User: The target is an NLP/P60 family protein from Mycobacteriaceae, possibly just one domain of it.

Target sequence: MTAASHRLIKASPDGEPAAASRYHTRARFLTADVAPERGMQIRTILVARSITADFPQIHEMGGVRPDPLPWHPLGLAVDVMIPNPGSDEGIALGNAIVAYVMQNANRFGIQDAIWRGVYYTPNGAQASRLGHYDHVHVTTTGGGYPNGSEVYLR

Starting minibinder: DDDADIDRIMRPLVRQLRAYMRRRGEDDPALFRRYVRFFRAVLRRNPRLRRALAALARRDGDDDDAWELILLKKIRQYEIYERTGRIPFYRQ

In silico complex, binder last:
Amino acid sequence: MTAASHRLIKASPDGEPAAASRYHTRARFLTADVAPERGMQIRTILVARSITADFPQIHEMGGVRPDPLPWHPLGLAVDVMIPNPGSDEGIALGNAIVAYVMQNANRFGIQDAIWRGVYYTPNGAQASRLGHYDHVHVTTTGGGYPNGSEVYLR
Amino acid sequence: DDDADIDRIMRPLVRQLRAYMRRRGEDDPALFRRYVRFFRAVLRRNPRLRRALAALARRDGDDDDAWELILLKKIRQYEIYERTGRIPFYRQ
């Protein structure tokens, strides 16, 4: 499991990163905050916590829920609810969140995102009739369900 | 039957794949067959995904917006597979 390219590491007696160095190492331990993490897979948890840490304007996220499509029920998706999503500020915030997840796509295991009728991948964007005008939908590659040993780093 | 569920899902998915390739000007039967083979492999490996999509196909197989989204996600999964050699696996 530690071979994944995301920011998850397994604790080991001698495998702790050099973050124990006391000079200006700022390990960013990510803890549960806004997102309802029950049933989420580990990469979805990582991206949800990372967004909360970097975007303090975000106060609501959707997680696992019944849905005709399988992404939310399988814990592969998170909805990032945008305050005042039709305002210039809300639009800019959603755009910034999309850019953030795509810039970090390898670290987060990003499959795609949807925002304001646009389907995004790290390889580009294409307009479509997908809605999503009040939240940014993010889908990850999952990585399996947590067992309690995971450490989430920024 | 797993194959019956897969075939049910593949009908709206292939409809969208043909439209997608047409819009991109891609007339490549070998690429089309590679996509189809990959999509079926993902469905075989992911039974919860397969069951959910089969139910959607029964209920809303002609919903072009929903199936276009499903296709775009499958194309993205194929891109990941080409880089990594591994079919995405959404549960353990």

Where does the binder sit?

Model: Its third helix lies against the target's Pro70, Trp71 and Leu74, and its fourth crosses strands bearing the target's Gln111, Asp112 and Tyr119. All structures are computed, and each replacement's effect is inferred from those predictions rather than measured. The best design so far is called the reference.

User: Binder Lys73 touches target Trp71 and Tyr119, forms a salt bridge with Asp112 and hydrogen-bonds to Thr139. Say whether Lys73 to Phe raises binding.

Model: It doesn't; predicted binding falls sharply. The candidate has no reliable placement, perhaps because an uncharged ring cannot replace lysine's polar bonds.

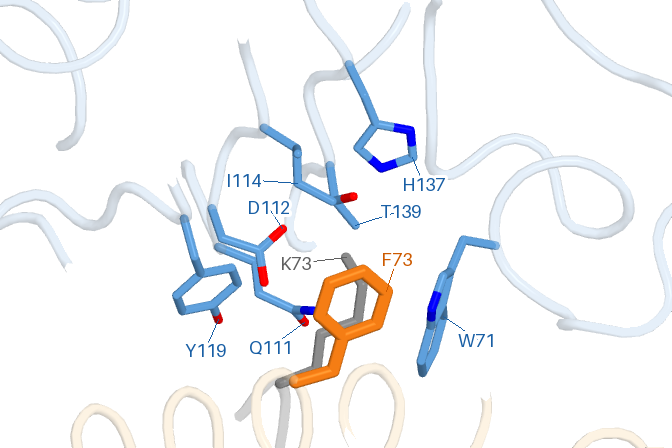
Binder Lys73 (gray) to Phe (orange), with target residues in blue, including Trp71, Asp112 and Tyr119. Dashes in these pictures mark polar contacts in a single prediction; the text follows the consensus of the predictions, so the two can differ.

User: Binder Arg76 hydrogen-bonds to the target backbone at Ile110 and Gln111 and rests against Gln111, Thr121 and Pro122. Is Arg76 to Glu favourable?

Model: No, it is predicted to be unfavourable. Glutamate still touches Gln111 and Thr121, but the backbone bonds go, as does binder Glu79's hydrogen bond to target Asn123. Negative charge probably suits those backbone oxygens poorly.

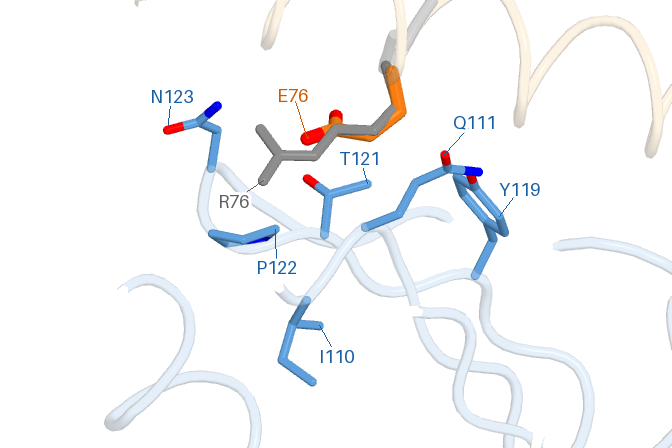
Arg76 to Glu, with target Ile110, Gln111 and Thr121.

User: If that same Arg76 became Ser, with nothing else changed, would binding remain the same?

Model: Yes, about the same in the prediction. Serine gives up arginine's contacts but hydrogen-bonds to target Tyr119, which may compensate. The reference keeps arginine.

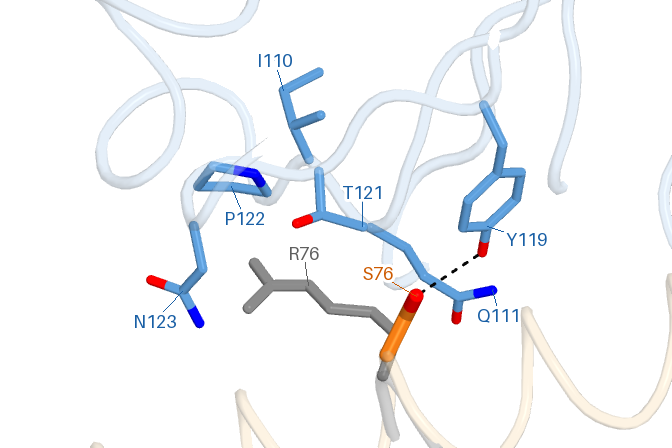
Arg76 to Ser, with target Gln111, Tyr119 and Thr121.

User: Tyr90, in the binder's tail, lies against target Trp71 and Leu76. Can I order Tyr90 to Phe without losing binding?

Model: Yes, binding is expected to hold steady. The ring keeps Leu76 and loses Trp71, so the hydroxyl seems dispensable here. The reference is unchanged.

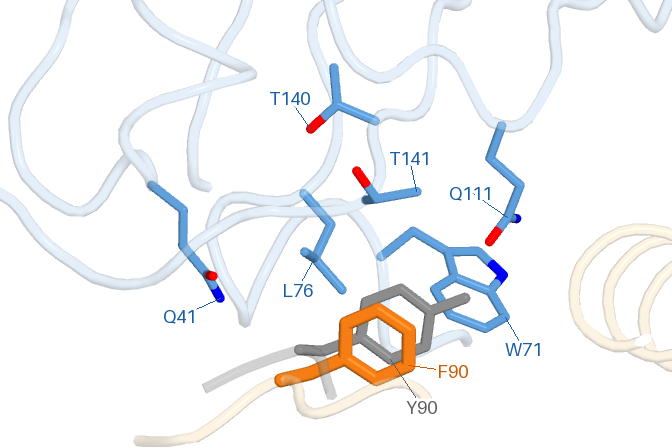
Tyr90 to Phe, with target Trp71 and Leu76.

User: Its neighbour Phe89 has no lasting target contact. Say whether Phe89 to Leu raises binding.

Model: It doesn't; predicted binding is flat. Leucine also stays clear of the target, and it is not carried forward.

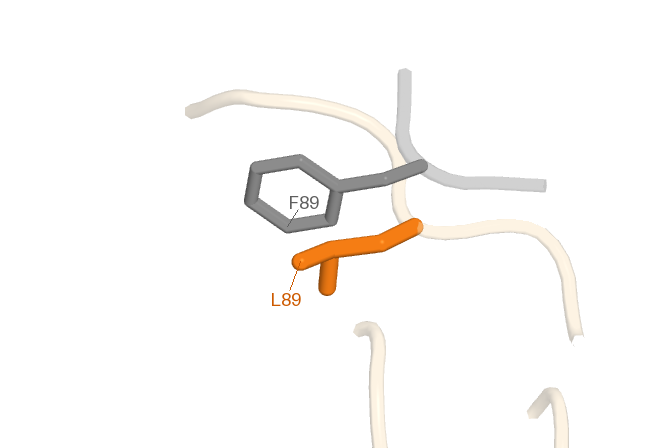
Phe89 to Leu, with no target residue close enough to draw.

User: Back at binder Lys73, the partner of target Asp112, is Lys73 to Asn favourable?

Model: No, it is modelled as unfavourable. Asparagine keeps only target Trp71, and is presumably too short and too weakly attracted to Asp112 to stand in for lysine. New tail contacts with target Thr141, Gly144 and Tyr145 do not make up the loss.

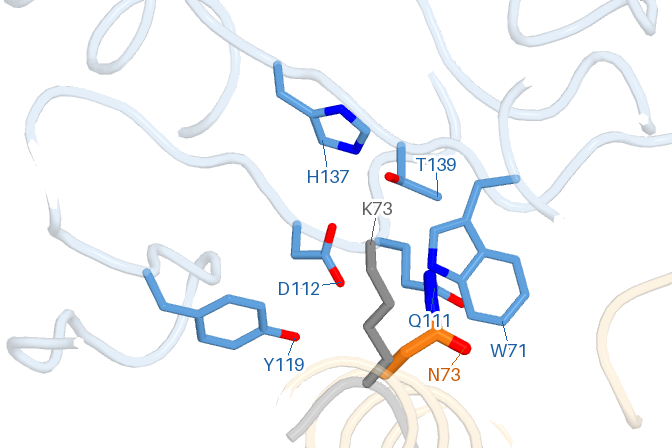
Lys73 to Asn, with target Trp71, Asp112 and Thr139.

User: If Lys73 to Arg, at that same salt bridge, were the only difference, would binding remain the same?

Model: No, predicted binding drops steeply, and the binder finds no dependable placement. Positive charge alone is apparently insufficient: arginine's broad tip may not fit between target Trp71 and Tyr119.

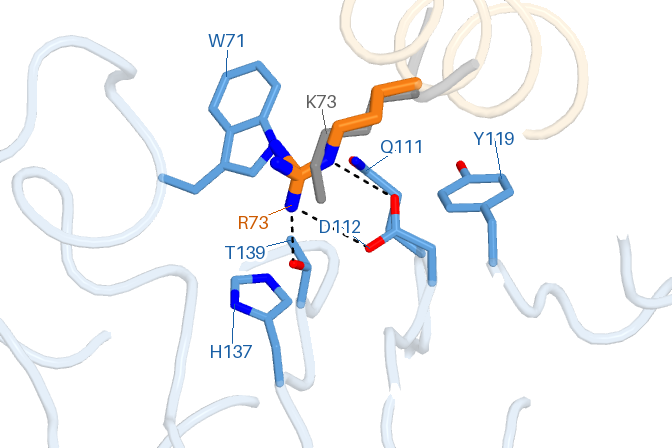
Lys73 to Arg, with target Trp71, Asp112 and Tyr119.

User: Ile80, on the binder's fourth helix, just grazes target Thr141. Can I order Ile80 to Lys without risking binding?

Model: No, a large loss is predicted, with no trustworthy bound arrangement. So faint an original contact does not explain the result.

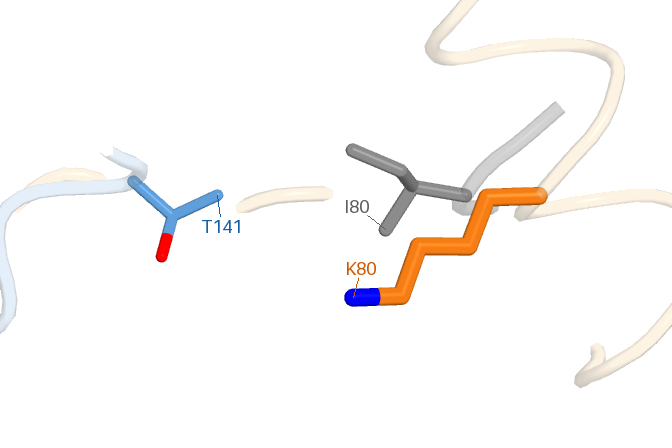
Ile80 to Lys, with target Thr141.

User: Tyr20, on the binder's first helix, makes no consistent target contact. Say whether Tyr20 to Arg raises binding.

Model: It does in the prediction, and this candidate becomes the reference. Arginine hydrogen-bonds to target Gln126. Its long, flexible side chain probably lets the first helix reach a polar partner that tyrosine misses.

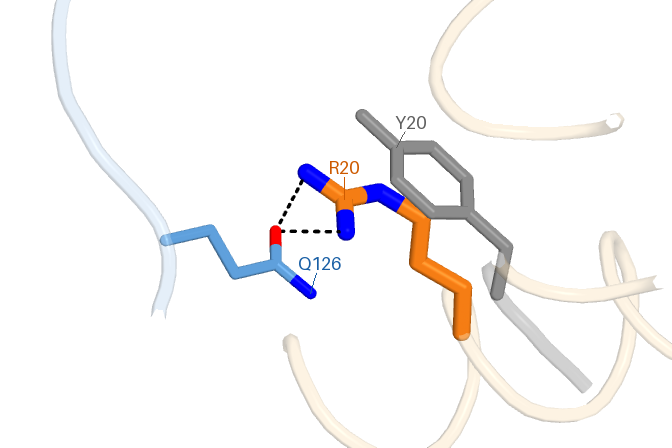
Tyr20 to Arg, with target Gln126.

User: With Arg20 in place, binder Lys73 still meets target Trp71, Tyr119 and Asp112. Is Lys73 to Arg favourable here?

Model: No, the prediction is strongly unfavourable. Again no reliable complex emerges, suggesting that Arg20 cannot offset a poor fit at this position.

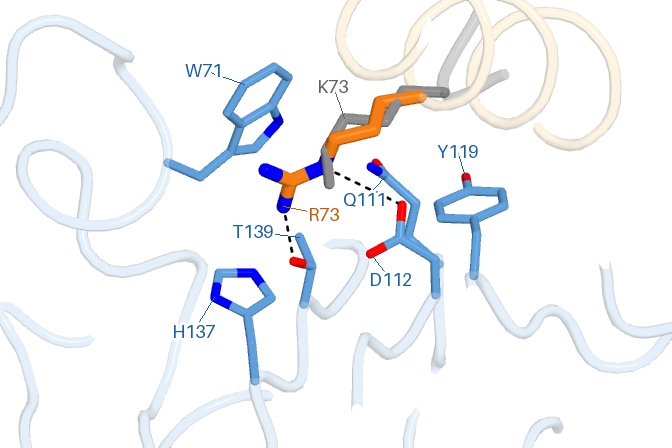
Lys73 to Arg in the Arg20 binder, with target Trp71, Asp112 and Tyr119.

User: Glu82, on the binder's fourth helix, has no stable target contact. With only Glu82 to Arg, would binding remain the same?

Model: Yes, computed binding is about level. Arginine finds no partner either, which may be why the charge reversal is tolerated. The reference keeps glutamate.

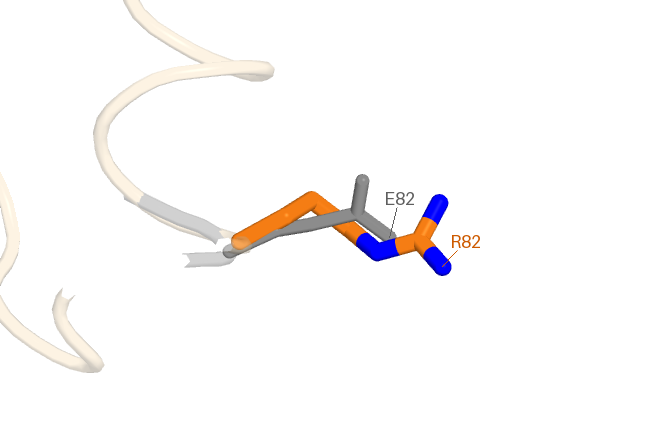
Glu82 to Arg, with no target residue close enough to draw.

User: Arg59, on the binder's third helix, brushes target Pro68. Can I order Arg59 to Gln without losing binding?

Model: Yes, predicted binding holds. Glutamine loses that marginal contact, which seems to contribute little. The replacement is not kept.

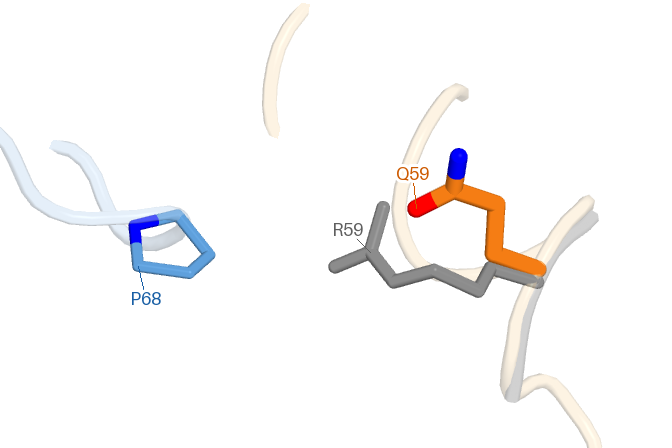
Arg59 to Gln, with target Pro68.

User: Glu68, on the binder's fourth helix, lightly touches target Gln126 and Ser128. Say whether Glu68 to Lys raises binding.

Model: It doesn't; it greatly lowers predicted binding. Lysine makes no lasting contact, the binder shifts, and its Leu72 and Arg91 leave target Gln126 and Gly144, respectively. Negative charge may matter in this region, which includes target Arg129 and binder Arg20.

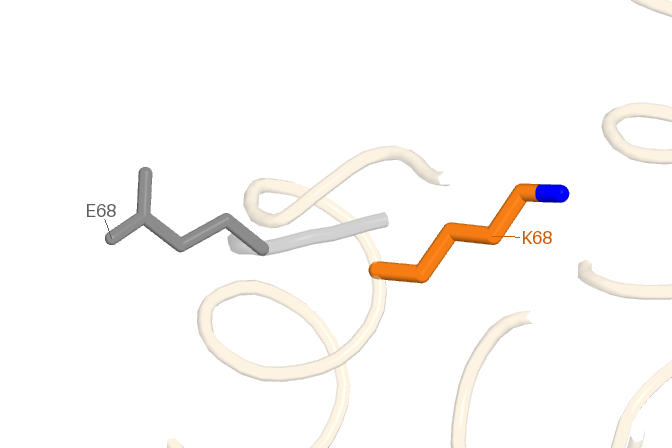
Glu68 to Lys, with the old binder laid onto the new pose and no target residue close enough to draw.

User: Binder Arg76 still bonds to the target backbone at Ile110 and Gln111. Is Arg76 to Gln favourable?

Model: It is predicted to be neutral, so arginine stays. Glutamine hydrogen-bonds to the Gln111 backbone and to target Tyr119, while the binder shifts and loses some other contacts. As with serine, an uncharged hydrogen-bond donor appears sufficient.

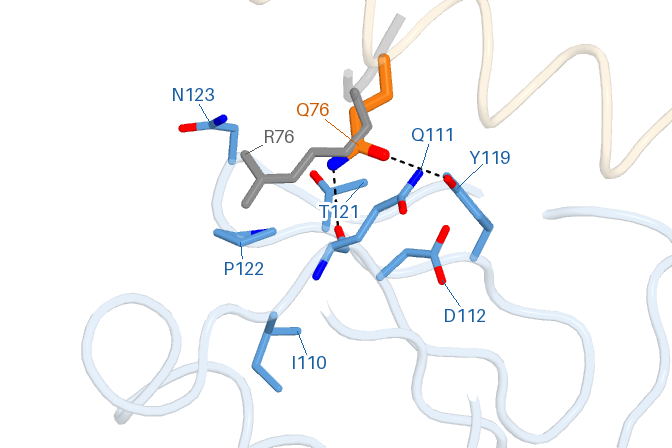
Arg76 to Gln, with target Gln111, Tyr119 and Thr121.

User: Ala66, on the binder's fourth helix, has no persistent target contact. If Ala66 to Leu were the only difference, would binding remain the same?

Model: No, predicted binding increases, making this candidate the reference. Leucine does not engage the target itself, but binder Leu56 now rests against target Leu69. The larger side chain may improve packing between the binder's third and fourth helices, helping indirectly.

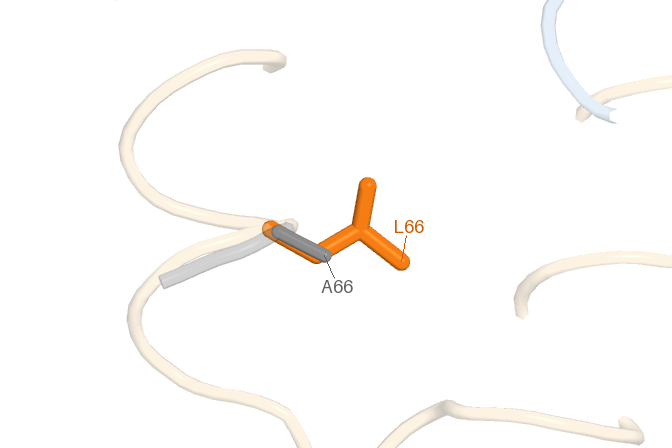
Ala66 to Leu, with no target residue close enough to draw.

User: In this reference, binder Lys73 retains its contacts with target Trp71, Tyr119 and Asp112. Can I order Lys73 to Val without losing binding?

Model: No, binding is expected to fall substantially. Valine touches both rings but cannot form the salt bridge, and binder Tyr90 leaves target Trp71 and Leu76. Nonpolar contact alone seems inadequate.

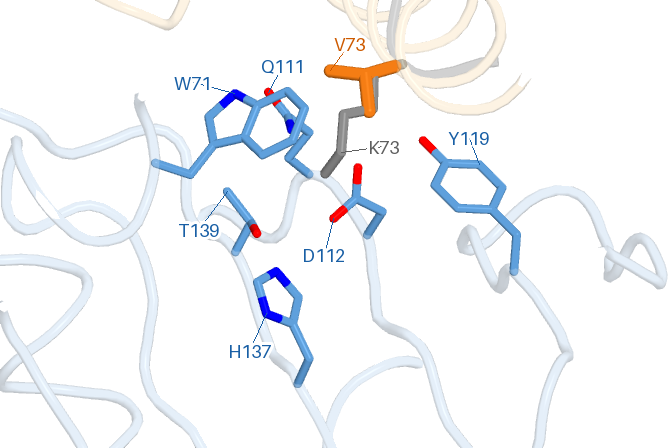
Lys73 to Val, with target Trp71, Asp112 and Tyr119.

User: Starting from those same lysine contacts, say whether Lys73 to Phe raises binding in this reference.

Model: It doesn't; modelled binding is far weaker. This time the ring settles against target Trp71, Tyr119 and Asp112, but it probably crowds the aspartate without balancing its charge.

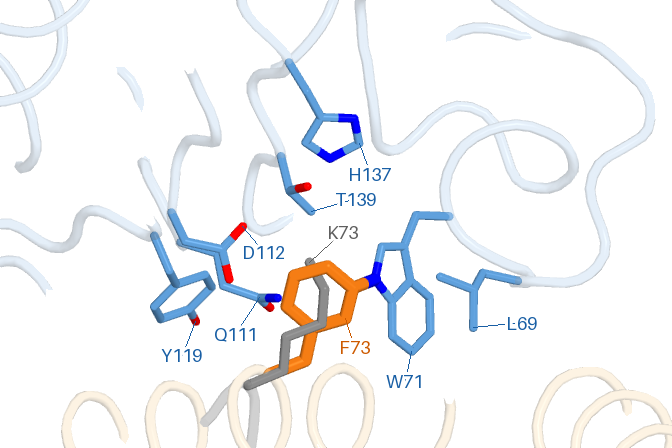
Lys73 to Phe in the Arg20 and Leu66 binder, with target Trp71, Asp112 and Tyr119.

User: Binder Glu68 now hydrogen-bonds to target Gln126. Is Glu68 to Gln favourable?

Model: No, it is predicted to be very unfavourable. Glutamine only skims target Gln126 and Ser128, and binder Asp65 loses contact with target Arg129. Since glutamine is nearly the same size as glutamate, and lysine also fares badly, the negative charge is the likely requirement.

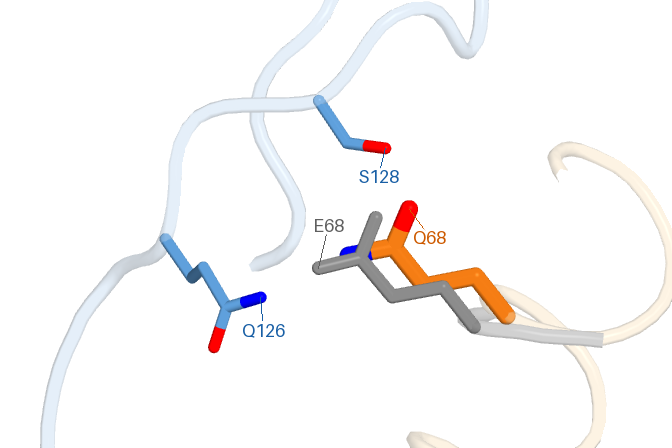
Glu68 to Gln, with target Gln126 and Ser128.

User: Which design comes out best overall?

Model: The one carrying Tyr20 to Arg and Ala66 to Leu, which has a confidently modelled interface and far better predicted binding than the start.

Final sequence: DDDADIDRIMRPLVRQLRARMRRRGEDDPALFRRYVRFFRAVLRRNPRLRRALAALARRDGDDDDLWELILLKKIRQYEIYERTGRIPFYRQ

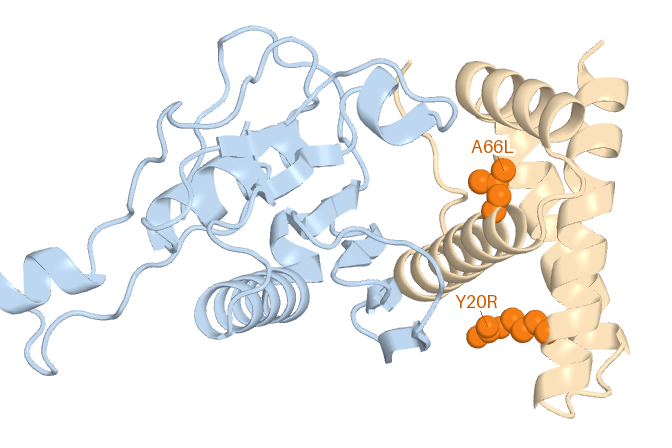
The final complex, with the target pale blue, the binder pale orange, and the changed side chains Arg20 and Leu66 as orange spheres.

User: What does this target want from a binder?

Model: The predictions favour keeping specific charges on the fourth helix. Binder position 73 wants lysine, whose slender chain lies against target Trp71 and Tyr119 while its tip pairs with Asp112. Position 68 wants glutamate near target Gln126. They also favour arginine at binder position 20, reaching that same glutamine, and leucine at 66, apparently as internal support.

Around these, binder Leu49, Leu56, Leu69, Ile70 and Leu72 cover target Leu69, Pro70, Trp71, Tyr119 and Leu130, though no candidate tests them. Binder position 76 accepts arginine, serine or glutamine, while 59, 82, 89 and 90 tolerate the replacements tried. The predictions argue against Phe, Val, Asn or even Arg at binder position 73, Lys or Gln at 68, Glu at 76, and Lys in place of Ile80.